# Mutating a nanobody against a basic surface of a PadR-like regulator

The site on this PadR-like family transcriptional regulator from Bacillota posed a mixed chemical problem: positively charged arginines and lysines, which are costly to remove from water, lay among aromatic rings and prolines. A nanobody (VHH) was varied against this surface. All structures and binding outcomes were computational predictions, and none was measured.

Target sequence: MDAQIKKGVIDMCILHIISKQDMYGYDVMKQMGALFPEVNDSTFYVILRRLNKEKLTEVYWGKDSNGPPRKYYHITEAGKNALVEDIDNWRKLIDIVSSIGI

Starting nanobody: EVQLVESGGGVVQPGGSLRLSCAASGFTFDNYDMYWYRQAAGIERELIARIFSGDTADYVDSVKGRFTISRDNSENTMYLQMNSLRAEDTGLYYCAAADDMAEYETEVDYWGQGTLVTVSS

Here is the predicted structure of the unmutated complex.
């Protein structure tokens, strides 16, 4: 699957998994890599950086009981709103495609 | 080559204000988290403020409410506005930079040379 076609879906998936709990960068890469094994990690890093610059996520140094603090990503209110809109648009697209027998 | 050049240090009376600048070159400033550290004589360098590439800021308790960190990505410059200065704020102030995808807080890539702040009556 072409990475360009997947970018909108990947944005939505990253926001969704972060919305369930705050995540550090490696954990995001690991979960997304399992979903999209053909997509290299550099694509996920670029998207994660962009989402943060767009204020859809915010970062903080989280405490870990056994190591130095890690950088965690937290979904913002703007990120939650964007995610809701993305999911709605995705479901409308599925309905359209289904209506013609796909 | 990478350069971080601090400026704006000087001598000020207690209760006074200073504004520090850190001019950066040689790397993609937008993709870096930026830090201010300070070092009093005979003491280890300590982190006092940081600003992430996404513009969220964080401070240690001793400066919270008195210092404000900011960045201007169009000028590749970070600032520290220091208000209500105290004698214990005296020291050498360093800017530092780390790749914004660094996983651990201890991963600093670049250091400046420092600018001296002296708070004395």
């Amino acid at each position: 699957m072409d990475a360009q076609i997947k970018k909108g879906v990947i944005d939505m998936c990253i926001l969704h998994i972060i919305s369930k709990q705050d995540m550090y960068g490696y954990d995001v890469m690991k979960q997304m890599g399992a979903l999209f094994p053909e997509v290299n990690d550099s694509t996920f890093y670029v998207i994660l950086r962009r989402l943060n610059k767009e204020k859809l996520t915010e970062v903080y140094w989280g405490k870990d009981s056994n190591g130095p603090p890690r950088k965690y990503y937290h979904i913002t209110e703007a990120g939650k709103n964007a995610l809701v809109e993305d999911i709605d648009n995705w479901r409308k697209l599925i309905d359209i495609v289904s209506s013609i027998g796909i | 080559e990478v350069q971080l050049v601090e400026s704006g240090g000087g001598v000020v009376q207690p209760g006074g204000s200073l504004r520090l600048s850190c001019a950066a070159s040689g790397f993609t400033f937008d993709n870096y988290d930026m830090y201010w550290y300070r070092q009093a004589a005979g003491i280890e360098r300590e982190l006092i403020a940081r600003i992430f590439s996404g513009d969220t800021a964080d401070y240690v308790d001793s400066v919270k409410g008195r210092f404000t960190i900011s960045r201007d990505n169009s000028e590749n410059t970070m600032y520290l506005q220091m208000n209500s200065l105290r004698a214990e704020d005296t020291g050498l102030y360093y800017c530092a930079a780390a790749d914004d995808m660094a996983e651990y807080e201890t991963e600093v890539d670049y250091w400046g040379q420092g600018t001296l702040v002296t708070v004395s009556s």

Numbering ran sequentially along each chain, without an antibody scheme. Each variant was built on and compared with the template, the best design up to that point.

## G54S+M101L

In the starting binder, the backbone of CDR2 residue G54 hydrogen-bonded to target K55, and M101 in CDR3 lay against target Y45 and R49. The pair of mutations was predicted to boost binding and became the template. S54 and L101 kept those contacts, although binder D55 lost its salt bridge to target K55. Less flexible residues may have steadied the loops, but neither mutation was tested alone.

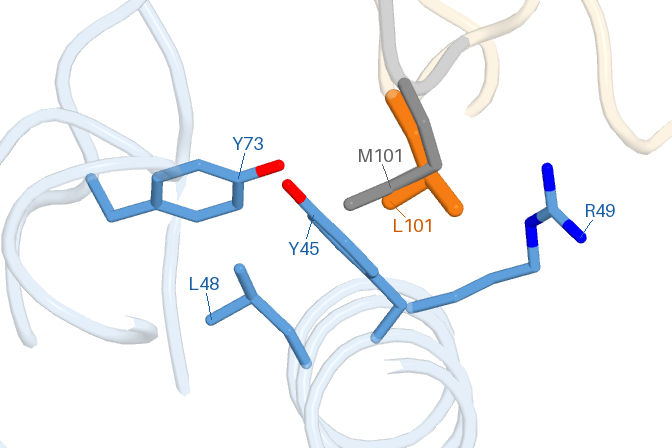
M101L is shown with the old side chain in gray, the new one in orange, and target Y45, L48, R49 and Y73 in blue. Each close-up shows one of several predicted models, with close polar atoms joined by dashes; the text counts only contacts that most of the models share.

## D30E+D99W

Binder D30 in CDR1 made a backbone hydrogen bond to target K53, while D99 in CDR3 formed a salt bridge with target R49. The predicted effect was strongly negative, and the complex could not be modelled reliably. Replacing a charge partner of R49 with a bulky ring was a plausible cause, though D30E may have contributed.

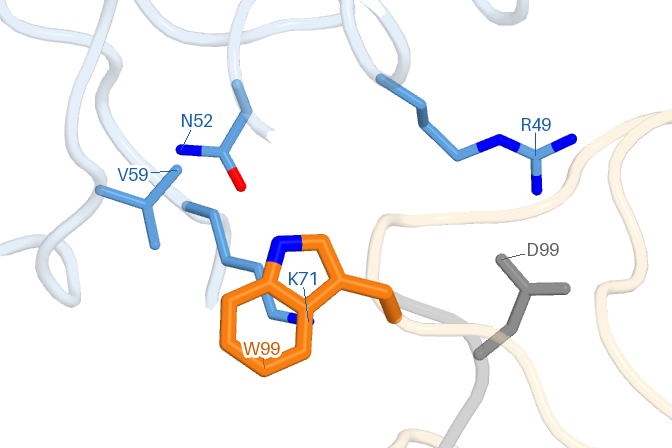
D99W is shown beside target R49, N52, V59 and K71.

## E103Q

In the template, CDR3 residue E103 rested against target Y26, hydrogen-bonded to its backbone, and paired backbone to backbone with target K71. The mutation was expected to hurt. Q103 kept the K71 pairing but hydrogen-bonded to target Y24 and Y45 instead, and binder Y104 lost its hydrogen bond to target R70. Since glutamine is close to glutamate in size, the lost charge probably mattered.

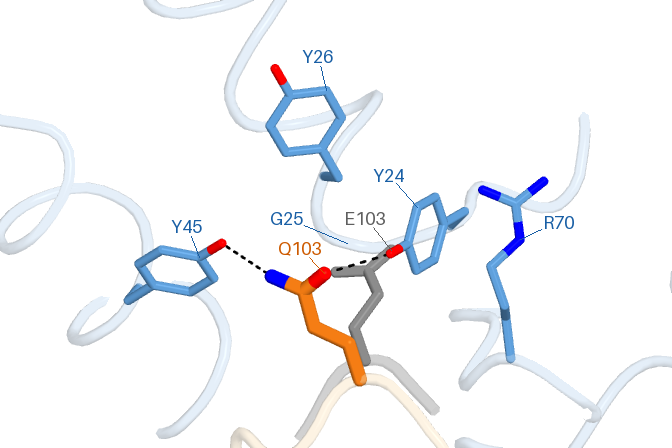
E103Q appears with target Y24, Y26, Y45 and R70.

## D99Y

Tyrosine replaced binder D99, a salt-bridge partner of target R49. This was predicted to diminish binding. Y99 still hydrogen-bonded to R49, suggesting that a neutral bond was a poor substitute for the charge pair.

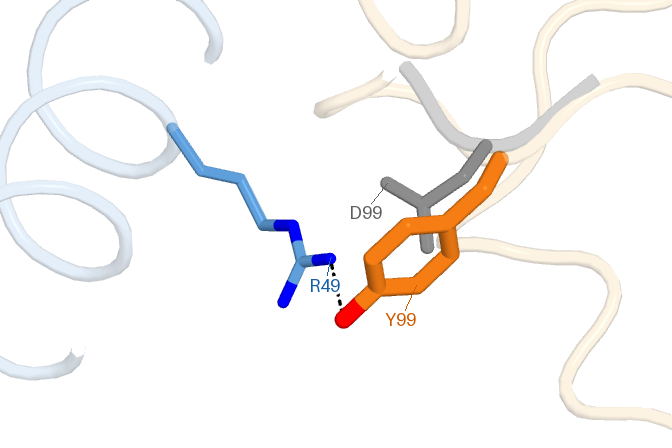
D99Y is drawn next to target R49.

## A57T

Binder A57 in CDR2 had no persistent contact with the target. Predicted binding was essentially unchanged, and the template was retained. T57 likewise found no lasting partner, which probably explained the indifference.

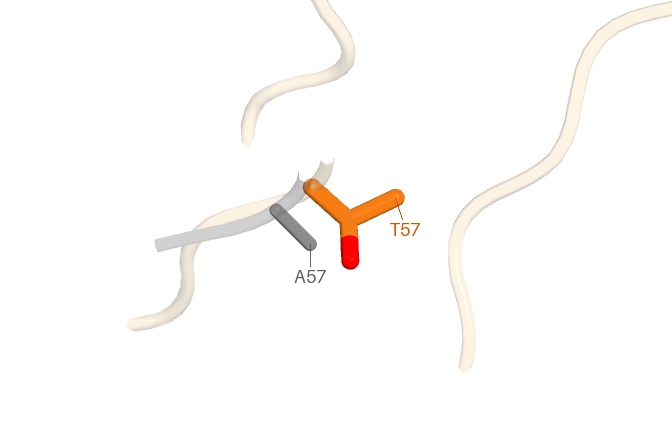
A57T is shown with no target residue near enough to draw.

## D99Q+D100K

Binder D99 and D100 each formed a salt bridge with target R49; D100 also lay against that arginine and made a backbone hydrogen bond to target K71. The variant was expected to hurt severely. No dependable binding geometry emerged. Removing both acids and adding a positive charge probably turned attraction to R49 into repulsion.

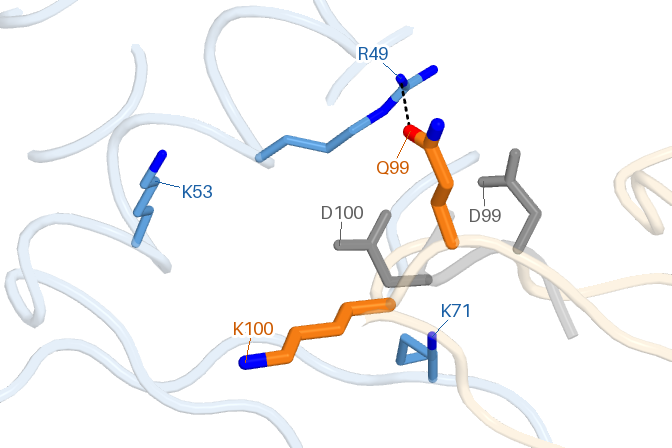
D99Q+D100K is shown with target R49, K53 and K71.

## A102S

CDR3 residue A102 only grazed target W61 and K71. The predicted effect was neutral, so alanine stayed. S102 remained just as peripheral, and its hydroxyl apparently added nothing useful.

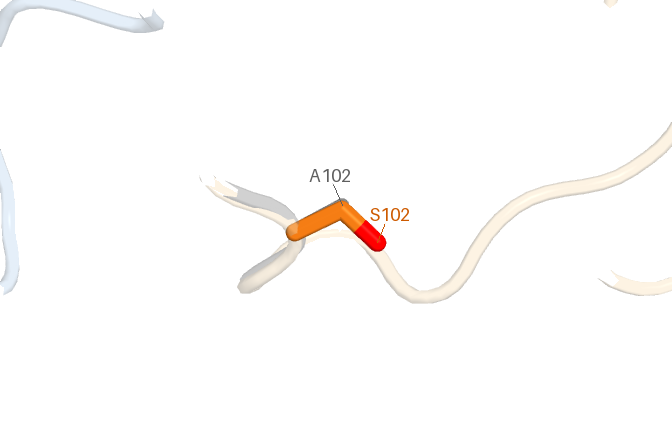
A102S appears alone, with no target residue within drawing distance.

## E105D+T106D

In CDR3, E105 sat against target W61 and P69 and shared a backbone-to-backbone hydrogen bond with P69, while T106 touched target P68. These mutations were expected neither to help nor to hurt, and were not kept. The aspartates preserved all those contacts, suggesting that backbone placement mattered more here than side-chain identity.

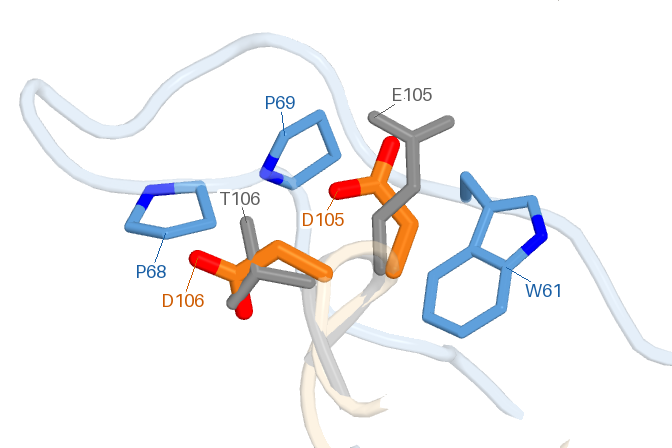
E105D+T106D is drawn with target W61, P68 and P69.

## N31D

CDR1 residue N31 leaned on target R49 and hydrogen-bonded to target K53. Predicted binding held about level, leaving the template in place. D31 stayed against R49 and formed salt bridges with R49 and K53. The cost of stripping water from the new charge may have offset those gains.

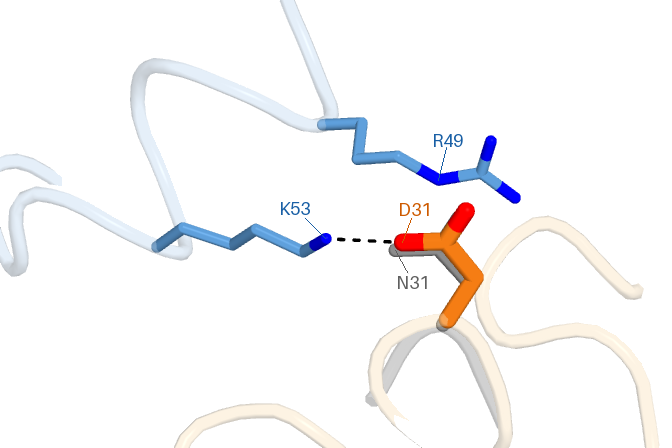
N31D is shown near target R49 and K53.

## S54Y+L101A

Binder S54 bonded through its backbone to target K55, and L101 covered part of target Y45 and R49. The predicted effect was negative, and the binder's placement became uncertain. Alanine may have removed useful nonpolar contact, or tyrosine may have crowded CDR2; the variant could not separate these possibilities.

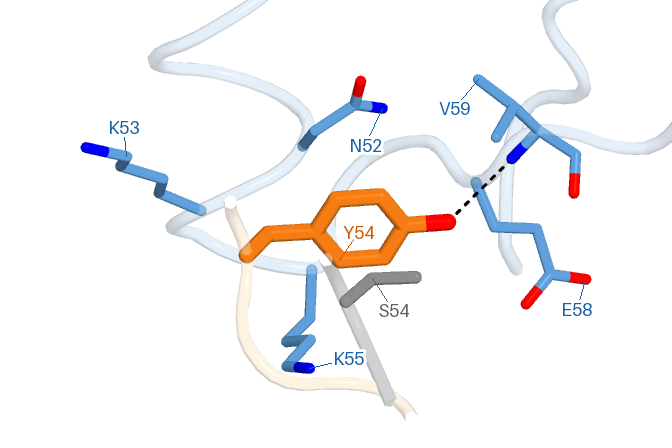
S54Y appears with target N52, K53, K55, E58 and V59.

## L101I+E103R

Binder L101 contacted target Y45 and R49, while E103 engaged target Y26 and the K71 backbone. Together the mutations were predicted to diminish binding. No trustworthy arrangement was available to inspect. Charge reversal near target R70 and K71 was a likely cause, consistent with E103Q, although the branching of isoleucine could also have interfered.

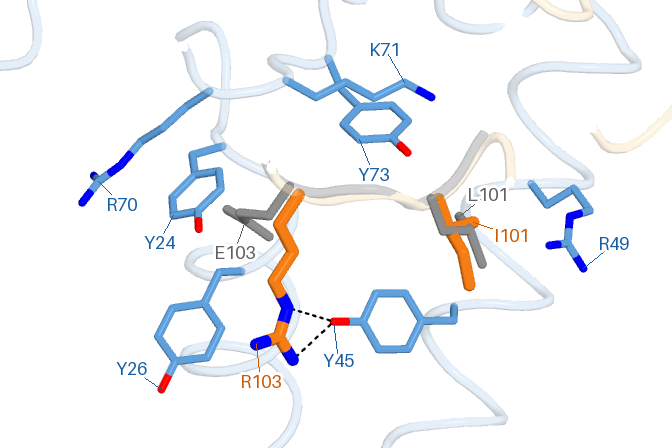
L101I+E103R is shown among target residues including Y26, Y45, R49, R70 and K71.

## Y104M

CDR3 residue Y104 lay against target P68 and R70 and hydrogen-bonded to R70. Methionine was expected to hurt. It retained only the P68 contact, suggesting that the ring and hydroxyl of tyrosine served to hold the arginine.

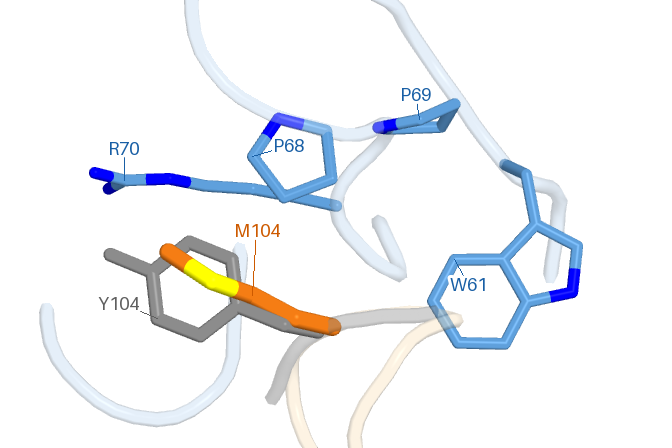
Y104M is drawn beside target W61, P68, P69 and R70.

## D100R

Binder D100 paired its charge with target R49 and made a backbone hydrogen bond to target K71. Arginine was predicted to diminish binding sharply, and no credible complex was obtained. This single mutation exposed the sensitivity of position 100, probably because a long cation was placed against an already positive patch.

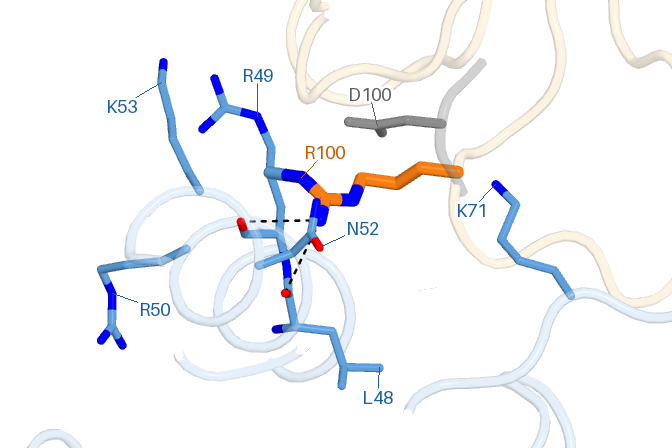
D100R is shown with target residues including R49, N52, K53 and K71.

## R50V+L101Y

Binder R50 in CDR2 rested on target W61, and L101 on target Y45 and R49. Little net change was predicted, and neither mutation was carried forward. V50 scarcely reached W61, while Y101 lay against Y45 and gained a backbone hydrogen bond with it, but lost the R49 contact. Both mutations may have been tolerated, or a loss and a gain may have cancelled.

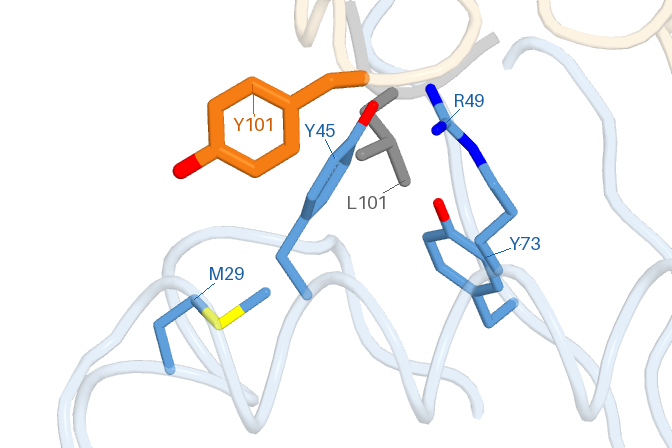
L101Y appears with target M29, Y45, R49 and Y73.

## R50I+Y104L

Binder R50 touched target W61, while Y104 contacted target P68 and R70 and hydrogen-bonded to the latter. The combination had a negative predicted effect. I50 and L104 kept the same neighbors, but the hydrogen bond disappeared and binder E103 no longer rested on target Y26. The resemblance to Y104M pointed to the missing tyrosine, without excluding a role for R50I.

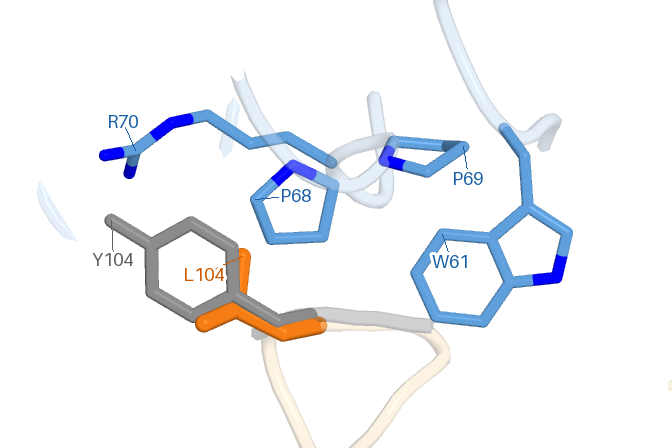
Y104L is shown next to target W61, P68, P69 and R70.

## R50Y

Tyrosine replaced binder R50, which lay against target W61. The mutation was expected to help greatly, and this variant became the template. Y50 contacted the same tryptophan, so no new partner explained the gain. An aromatic ring may have fitted the indole better while removing a positive charge near a basic surface. Charge removal alone seemed insufficient, as valine and isoleucine had brought no improvement, though each had been paired with another mutation.

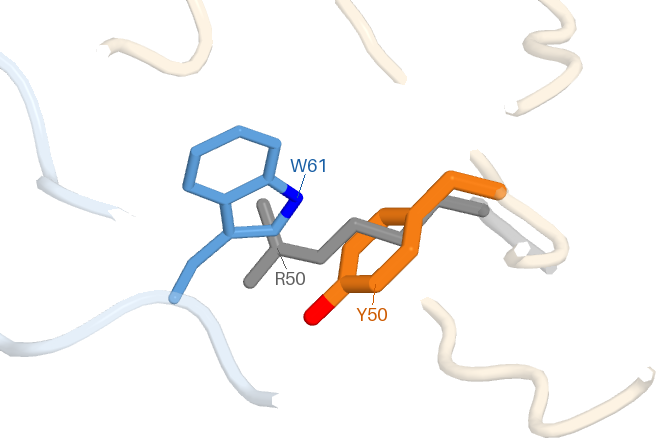
R50Y is drawn with target W61.

## N31Y+Y50I

Binder N31 touched target R49 and hydrogen-bonded to target K53, and Y50 sat against target W61. The predicted effect was strongly negative. Y31 and I50 maintained the R49 and W61 contacts, but position 31 lost its bond to K53, which gained a backbone hydrogen bond from binder S53. Giving up the ring at position 50 plausibly undid the preceding gain, although N31Y could have shared responsibility.

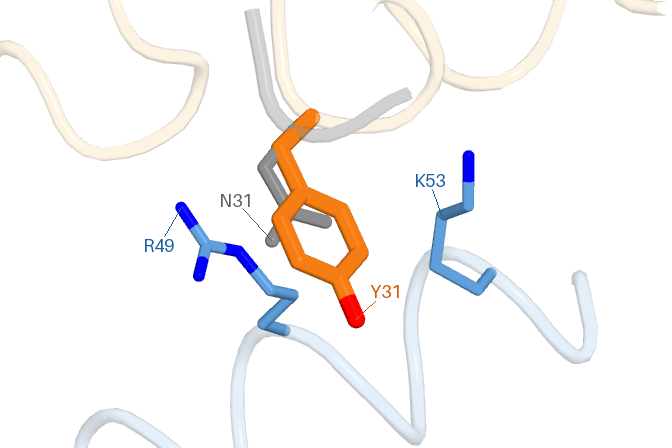
N31Y is shown beside target R49 and K53.

## R50Y+G54S+M101L

The best design overall carried R50Y+G54S+M101L. Its predicted binding was far better than that of the starting nanobody, and its interface was modelled with moderate confidence.

Final nanobody: EVQLVESGGGVVQPGGSLRLSCAASGFTFDNYDMYWYRQAAGIERELIAYIFSSDTADYVDSVKGRFTISRDNSENTMYLQMNSLRAEDTGLYYCAAADDLAEYETEVDYWGQGTLVTVSS

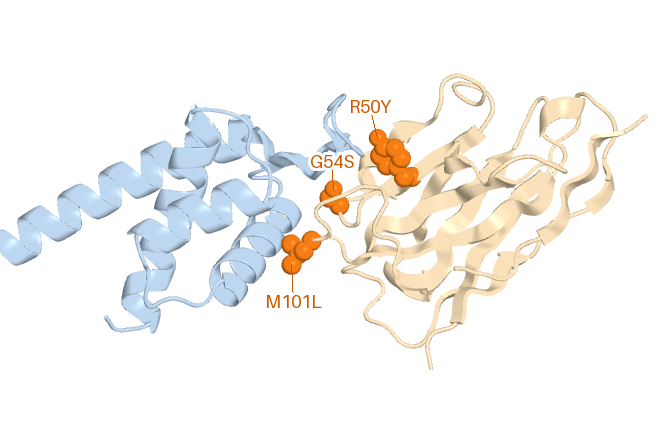
The whole final complex is shown with the target in pale blue, the binder in pale orange, and side chains that differ from the start as orange spheres.

## What the predictions favored for this target

The predictions favored an acidic CDR3, with binder D99 and D100 facing target R49, and E103 contacting target Y26, R70 and the K71 backbone. They also favored tyrosine at binder position 50, against target W61, and at 104, against target P68 and R70. Position 101 appeared to suit a sizeable hydrophobic residue against target Y45, although it was never changed alone. Binder D33, paired with target K71, and F52, against target V59, Y60, W61 and K71, also carried the interface but were not varied.

Modest changes at binder positions 57, 102, 105 and 106 made little predicted difference, as did an extra acid at 31, so more negative charge was not automatically useful. The changes to avoid were neutralizing or reversing the acids at 99, 100 and 103, and exchanging the tyrosines at 50 and 104 for aliphatic side chains.